Researcher: The starting design is a nanobody against a transcriptional regulator from Acinetobacter, possibly just one domain of it.

Target: MQSLKTGEQVKQDFIACGDTIHAWSVRNGFDPSEVYRVINGYNKATKGKGFLIAVALGMKAKPAHNAKNSTIYPNFA

Starting design: QVQLVESGGGLVQAGGSLRLSCAASGSISSINYMGWYRQAPGKERELVAAITSIGSTNYADSVKGRFTISRDNAKNTVYLQMNSLKPEDTAVYYCNFWKIRGGAYTGEAYDYWGKGTPVTVSS

A model of the two together, with the target as the first chain:
């Protein structure tokens, strides 16, 4: 089983790397309030954009195969 | 179009070490997640290790303390240092890059996979 980050661990990661939740959100094209809701647990991040935010922050596991919430470009074999 | 190329796999004796590398060919920026998955014959593909753009790492319990993931953002390259290898680590190892499609109105991501590099750990 993989070890996933809590919202508090994510906040510590931002501090450690000198980035901010707001700046990261804007840079990735997210509304900062939406990202804060995911980090603080007000959005459970089970579907849609909240899930993608959570995966990007290490709070949720990325699916091993394509899911509805992703666009896949094939790799050449 | 982006291609991921893995290297560093091979045959190694138990207790040995290998270092896997994976680099993107083509133009890609702002990768949110880089990871390594593995698949042994007859088993499902499983996450081994992942690293986010803010440096957060995540490991399968079976590899914690033995494997270390790292990334070089300037080269769009991810590495997996595998120490204290066991026969149970035998598998094809796949590189995975994952990038959120930008914009406040999208909920999509791009998912890129390598072809895989075989790792065999003999006793």
């Amino acid at each position: 089983m993989q070890s996933l980050k809590t919202g508090e661990q994510v906040k510590q990661d931002f501090i450690a790397c000198g980035d901010t939740i707001h700046a990261w959100s804007v840079r990735n094209g997210f509304d900062p309030s939406e990202v804060y809701r995911v980090i603080n647990g007000y959005n459970k991040a089970t579907k849609g954009k909240g899930f993608l935010i959570a995966v990007a922050l290490g709070m949720k596991a990325k699916p091993a195969h394509n899911a509805k919430n992703s666009t896949i470009y094939p790799n050449f074999a | 179009q982006v291609q991921l190329v893995e290297s560093g796999g091979g045959l190694v004796q138990a207790g040995g070490s290998l270092r896997l590398s994976c680099a993107a060919s083509g133009s890609i920026s702002s990768i949110n997640y880089m990871g390594w998955y593995r698949q042994a014959p007859g088993k499902e593909r499983e996450l081994v290790a992942a690293i986010t753009s803010i440096g957060s790492t995540n490991y399968a319990d079976s590899v914690k303390g033995r494997f270390t993931i790292s990334r070089d953002n300037a080269k769009n390259t991810v590495y997996l240092q595998m120490n204290s290898l066991k026969p149970e680590d035998t598998a094809v190892y796949y590189c995975n890059f994952w990038k959120i499609r930008g914009g406040a109105y999208t909920g999509e991501a791009y998912d890129y996979w390598g072809k895989g590099t075989p790792v065999t750990v003999s006793s």

How does it sit?

Modeller: Structures and outcomes here are computed, not measured, with each swap judged by its predicted interface. Numbering is sequential along each chain.

In CDR2, Ile54 rests against the target's Asp13, Phe14 and Cys17, and Ser56 hydrogen-bonds to Asp13. In CDR3, Trp98 covers the target's Leu52, Val55, Ala56 and Lys62, Ile100 meets Phe30 and Ala56, and Asp111 forms a salt bridge with Lys62. CDR1's Asn32 hydrogen-bonds to the target's Asn28.

Researcher: What does the trial of aspartate 111 to leucine do?

Modeller: It ranks worse than the start. Leucine cannot pair with the charge on the target's Lys62, and the variant has no reliable placement. Losing that salt bridge is the likely cause.

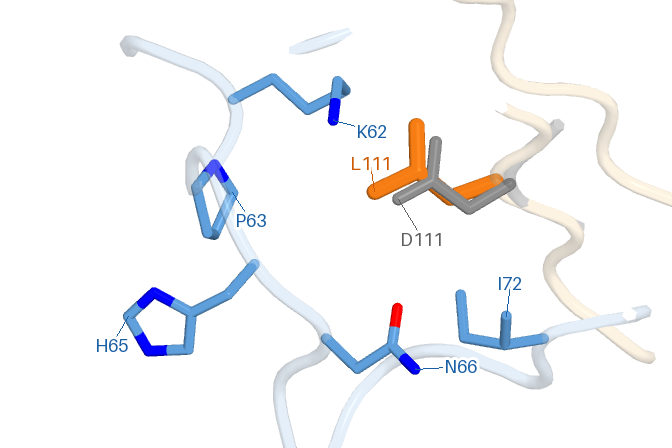
Aspartate 111 to leucine, overlaid on the earlier pose near target Lys62, with the old side chain gray, the new orange and target residues blue. In every panel, a dashed line is a polar contact in that particular model; only those that persist from model to model count as bonds in the text.

Researcher: And glycine 107 to alanine, in CDR3?

Modeller: That is predicted to boost binding greatly, and it becomes the working design. Glycine only grazes the target's Lys49 and Leu52. Alanine nestles against Phe30 and Lys49 and makes a backbone hydrogen bond with Tyr73, while the binder's Gly102 gains one with the target's Asn28. The added methyl probably fills a small gap and steadies the loop.

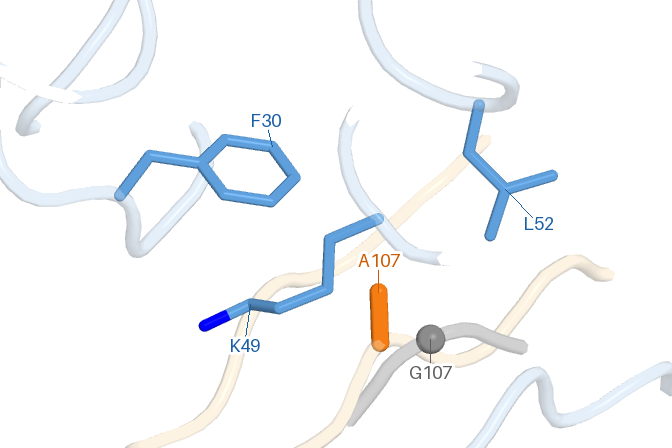
Glycine 107 to alanine, with target Phe30, Lys49 and Leu52.

Researcher: What about asparagine 96 to alanine with alanine 109 to methionine, both in CDR3?

Modeller: The pair is computed to be unfavorable, so the working design stands. Ala96 cannot keep asparagine's hydrogen bond to the target's Lys62. Met109 still touches the target's Leu52 and Thr71 but loses the backbone bond to Thr71, and the binder's Trp98 comes off Ala56. Either swap could be responsible.

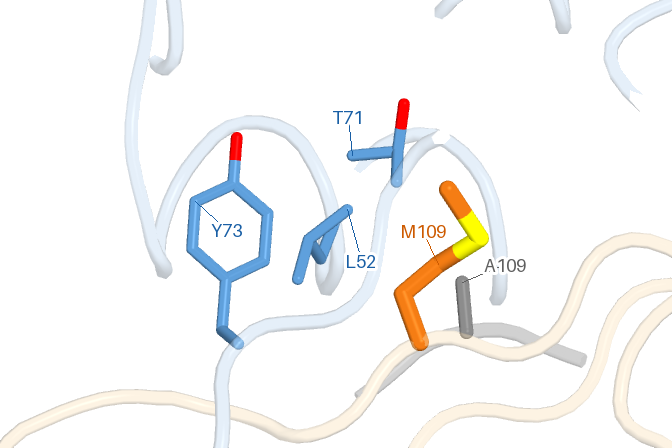
Alanine 109 to methionine, with target Leu52, Thr71 and Tyr73.

Researcher: In CDR2, serine 53 to leucine and asparagine 58 to serine?

Modeller: This variant is expected to be a much weaker binder. Leucine gives up serine's hydrogen bond to the target's Trp24 and makes only glancing contact in return. Position 58 merely brushes the target's Ser3 before and after, so I suspect the lost bond, though the swaps aren't separated.

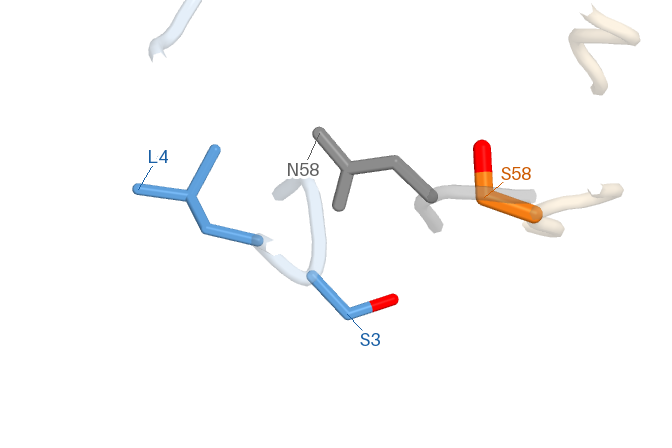
Asparagine 58 to serine, with target Ser3 and Leu4.

Researcher: How about tyrosine 33 to arginine in CDR1, with threonine 106 to glycine in CDR3?

Modeller: Together they rank better, and both enter the working design. The contacts don't explain why. Arg33 lies against the target's Lys62, as tyrosine does, but brings positive charges together. Gly106 gives up threonine's contacts with the target's Ile72 and Pro74, and the binder's Asn96 loses its bond to Lys62. Glycine might ease the loop's turn, but neither swap can be credited alone.

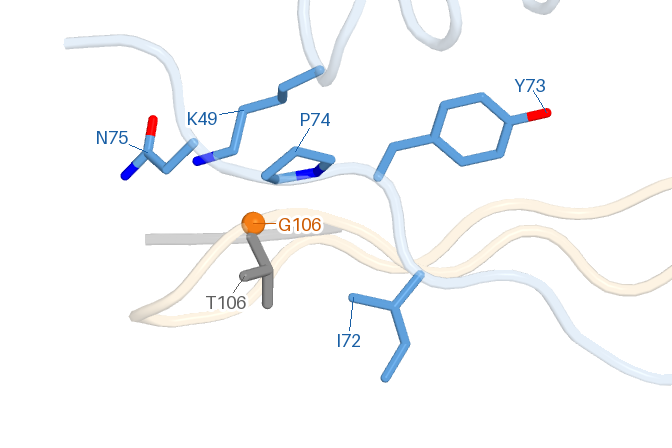
Threonine 106 to glycine, with target Lys49, Ile72 and Pro74.

Researcher: Glycine 102 to valine, in CDR3?

Modeller: The swap is predicted to diminish binding and is dropped. Valine touches the target's Gly29 and Phe30, but the backbone bond to Asn28 goes and the pose moves. The binder's Ile100, Ala107 and Ala109 all lose hydrophobic contacts. A branched side chain probably disturbs the loop shape that glycine allows.

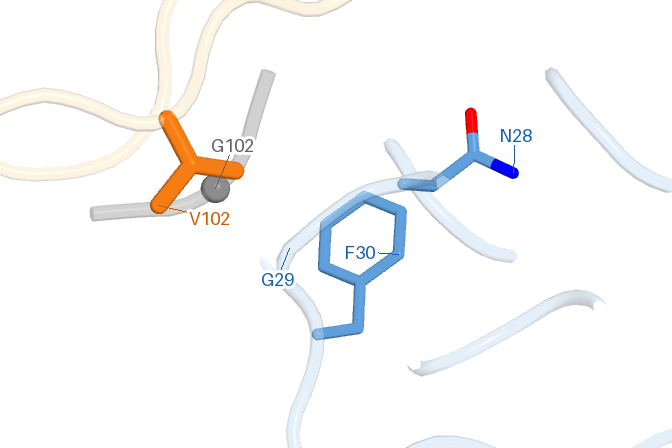
Glycine 102 to valine, with target Asn28, Gly29 and Phe30.

Researcher: What happens with aspartate 111 to serine?

Modeller: It ranks far worse than the working design. The salt bridge to the target's Lys62 is gone, and the prediction cannot settle on a pose. Since polar serine and oily leucine both lose, the negative charge seems to be what matters.

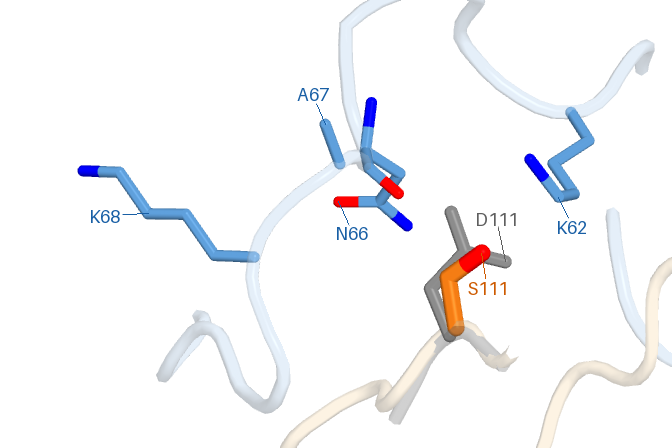
Aspartate 111 to serine, overlaid on the earlier pose near target Lys62 and Lys68.

Researcher: Serine 53 to lysine with alanine 109 to histidine?

Modeller: That trial is computed to be strongly unfavorable. Lys53 trades the hydrogen bond to the target's Trp24 for likely repulsion from Arg27. His109 keeps contact with the target's Leu52 and adds backbone contacts at Asn66 and Lys68, yet the pair still loses.

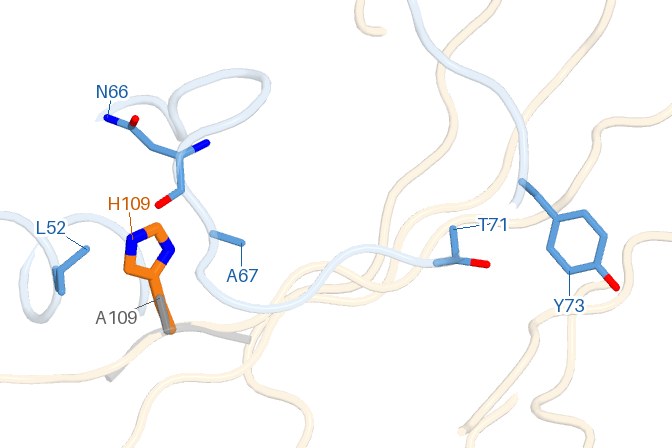
Alanine 109 to histidine, with target Leu52, Asn66 and Ala67.

Researcher: Asparagine 58 to arginine, plus arginine 101 to phenylalanine in CDR3?

Modeller: A much weaker binder is expected. Arg58 moves from the target's Ser3 to Leu4 and the backbone of Gln2, while Phe101 finds no lasting partner where arginine skims Asn28. The nanobody shifts, and its Gly102, Ala107 and Ala109 lose their holds on the target's Asn28, Phe30 and Leu52. That disruption of CDR3 may explain the drop.

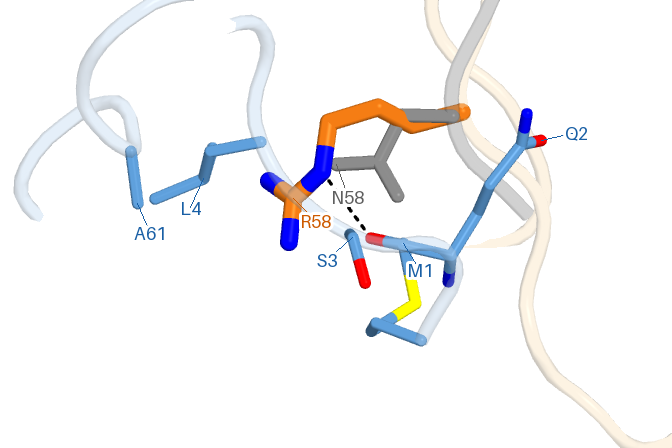
Asparagine 58 to arginine, with target Gln2, Ser3 and Leu4.

Researcher: What does isoleucine 54 to histidine do?

Modeller: It is predicted to diminish binding sharply. Histidine keeps the target's Phe14 and hydrogen-bonds to the backbone of Leu57, but leaves Asp13 and Cys17. A flat, polar ring apparently fits this largely hydrophobic spot less well than isoleucine's branched hydrocarbon.

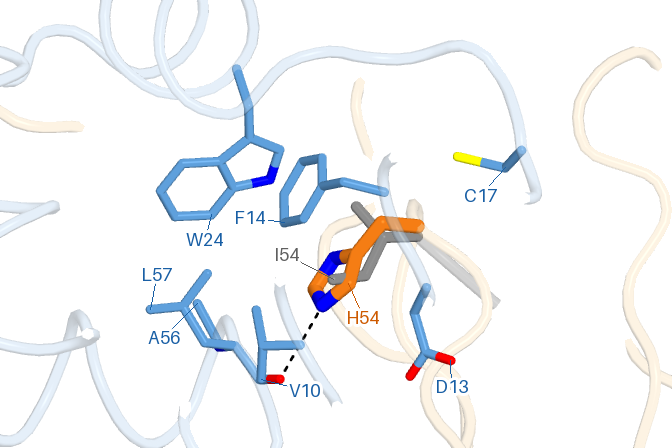
Isoleucine 54 to histidine, with target Asp13, Phe14, Cys17 and Leu57.

Researcher: Threonine 57 to serine in CDR2, with tryptophan 98 to glycine?

Modeller: The variant ranks far worse, with no dependable pose. Thr57 only brushes the target's Lys5, whereas Trp98 spans Leu52, Val55, Ala56 and Lys62. Removing that broad ring is the likelier cause.

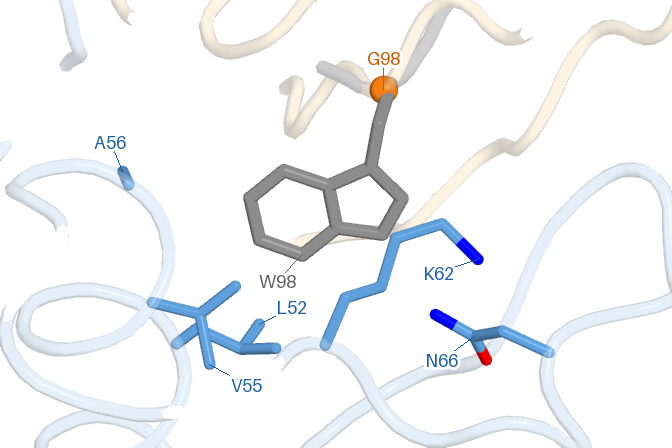
Tryptophan 98 to glycine, overlaid on the earlier pose near target Leu52, Val55, Ala56 and Lys62.

Researcher: Serine 53 to aspartate and tyrosine 59 to aspartate, both in CDR2?

Modeller: These are computed to be favorable, and both join the working design. Asp53 keeps the hydrogen bond to the target's Trp24, and its charge may suit nearby Arg27. Where tyrosine hardly meets the target's Met1 and Ser3, Asp59 bonds to Ser3 through its backbone. The binder's Asn58 also gains a bond to the backbone of the target's Gly58. CDR2 looks better seated, though the credit can't be divided.

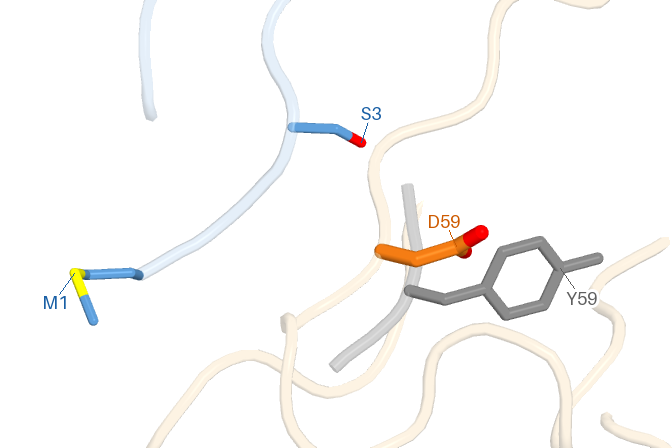
Tyrosine 59 to aspartate, with target Met1 and Ser3.

Researcher: Tryptophan 98 to phenylalanine with isoleucine 100 to lysine?

Modeller: They are predicted to diminish binding greatly, and the placement becomes uncertain. The original residues jointly cover the target's Phe30, Leu52, Val55 and Ala56. Phenylalanine offers a smaller ring and lysine brings charge to that oily patch, so either could do harm.

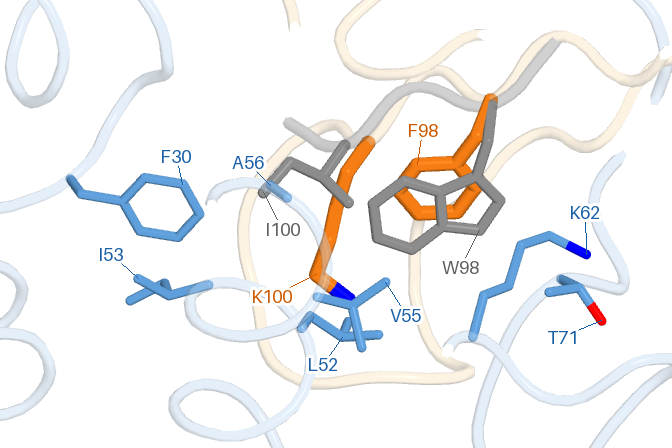
Tryptophan 98 to phenylalanine and isoleucine 100 to lysine, overlaid on the earlier pose near target Phe30, Leu52 and Ala56.

Researcher: Arginine 33 back to tyrosine, with aspartate 111 to asparagine?

Modeller: This ranks far worse. Tyr33 removes the like charge beside the target's Lys62, and the binder's Asn96 bonds to that lysine again. But neutral Asn111 replaces the salt bridge with a backbone bond to the target's Asn69, and CDR2 loses contacts with Ser3 and Gly58. The result fits the other swaps at 111, though the reversion may contribute.

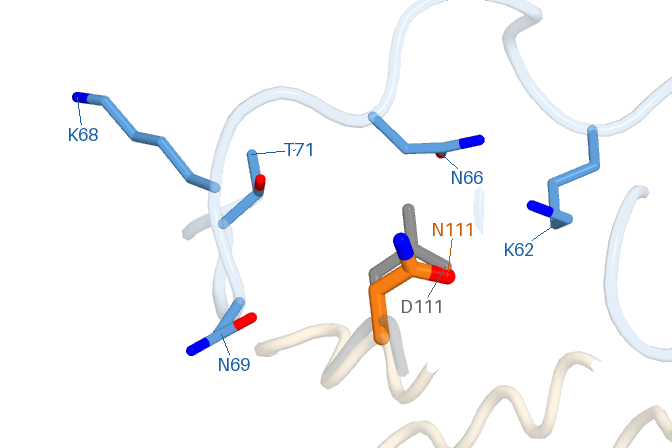
Aspartate 111 to asparagine, with target Lys62 and Asn69.

Researcher: Asparagine 32 to methionine and isoleucine 100 to tryptophan?

Modeller: The result is expected to be a far weaker binder. Met32 touches the target's Asn28, Phe30 and Ala56 but forfeits the hydrogen bond to Asn28. Trp100 reaches the target's Lys49 and leaves Ala56. The binder's Gly102 and Ala107 lose Asn28 and Phe30 respectively, which suggests crowding around Phe30.

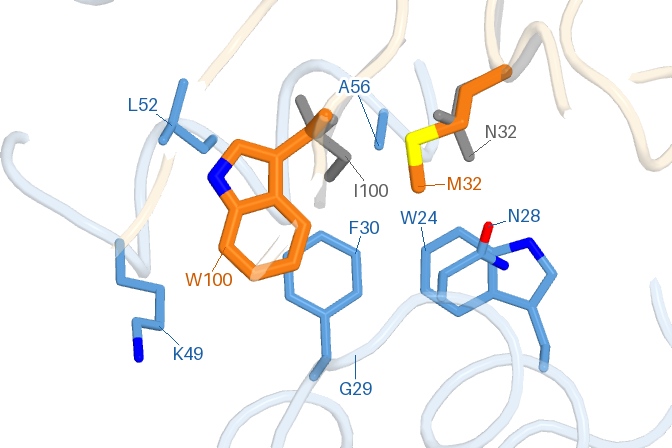
Asparagine 32 to methionine and isoleucine 100 to tryptophan, with target Asn28, Phe30, Lys49 and Ala56.

Researcher: Asparagine 58 to tyrosine, with tyrosine 110 to isoleucine in CDR3?

Modeller: That is computed to be unfavorable. Tyr58 keeps the bond to the target's Gly58 and leans on Gln2, but the binder's hydrogen bonds to Ser3 and Met1 disappear. Position 110 has little contact either way, so the ring may be prying CDR2 from the target's N-terminus.

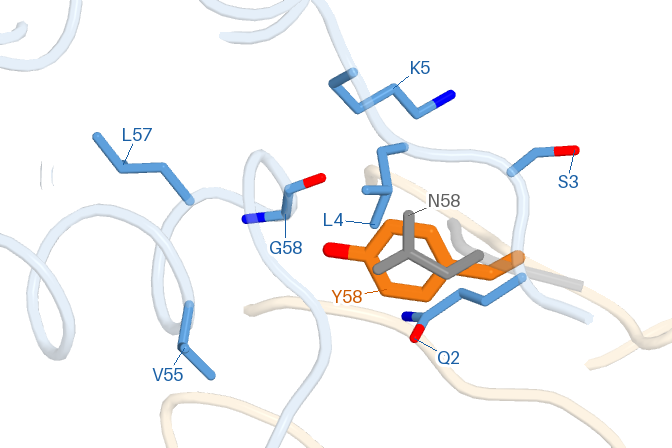
Asparagine 58 to tyrosine, with target Gln2, Ser3 and Gly58.

Researcher: Which design is best overall?

Modeller: The one carrying glycine 107 to alanine, tyrosine 33 to arginine, threonine 106 to glycine, serine 53 to aspartate and tyrosine 59 to aspartate. It ranks far better than the start, with a confidently predicted interface.

Final design: QVQLVESGGGLVQAGGSLRLSCAASGSISSINRMGWYRQAPGKERELVAAITDIGSTNDADSVKGRFTISRDNAKNTVYLQMNSLKPEDTAVYYCNFWKIRGGAYGAEAYDYWGKGTPVTVSS

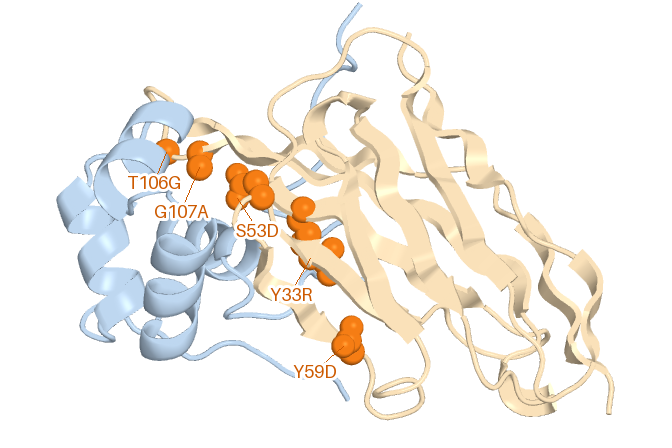
The final complex, with the target pale blue, the binder pale orange and side chains that differ from the start as orange spheres.

Researcher: So what does this target want from a binder?

Modeller: The predictions favor a snug hydrophobic cover over the target's Phe30, Leu52, Val55 and Ala56, supplied by the binder's broad Trp98, branched Ile100 and small Ala107 and Ala109. They also favor the binder's Ile54 against the target's Phe14 and Cys17, a negative charge at 111 facing Lys62, and glycine at 102 beside Asn28.

Evidence from paired swaps is less certain. It points to a short hydrogen-bonding side chain at 53 for the target's Trp24, asparagine at 32 for Asn28, and Asn58 with Asp59 along the target's N-terminus. Arg33 and Gly106 are favored as a pair, for unclear reasons.

The predictions argue against neutralizing 111, shrinking 98, putting polar or charged groups on the hydrophobic patches, and adding bulk at 100, 102 or 109. Several bulkier variants gain contacts and still rank worse, apparently because they displace more useful ones.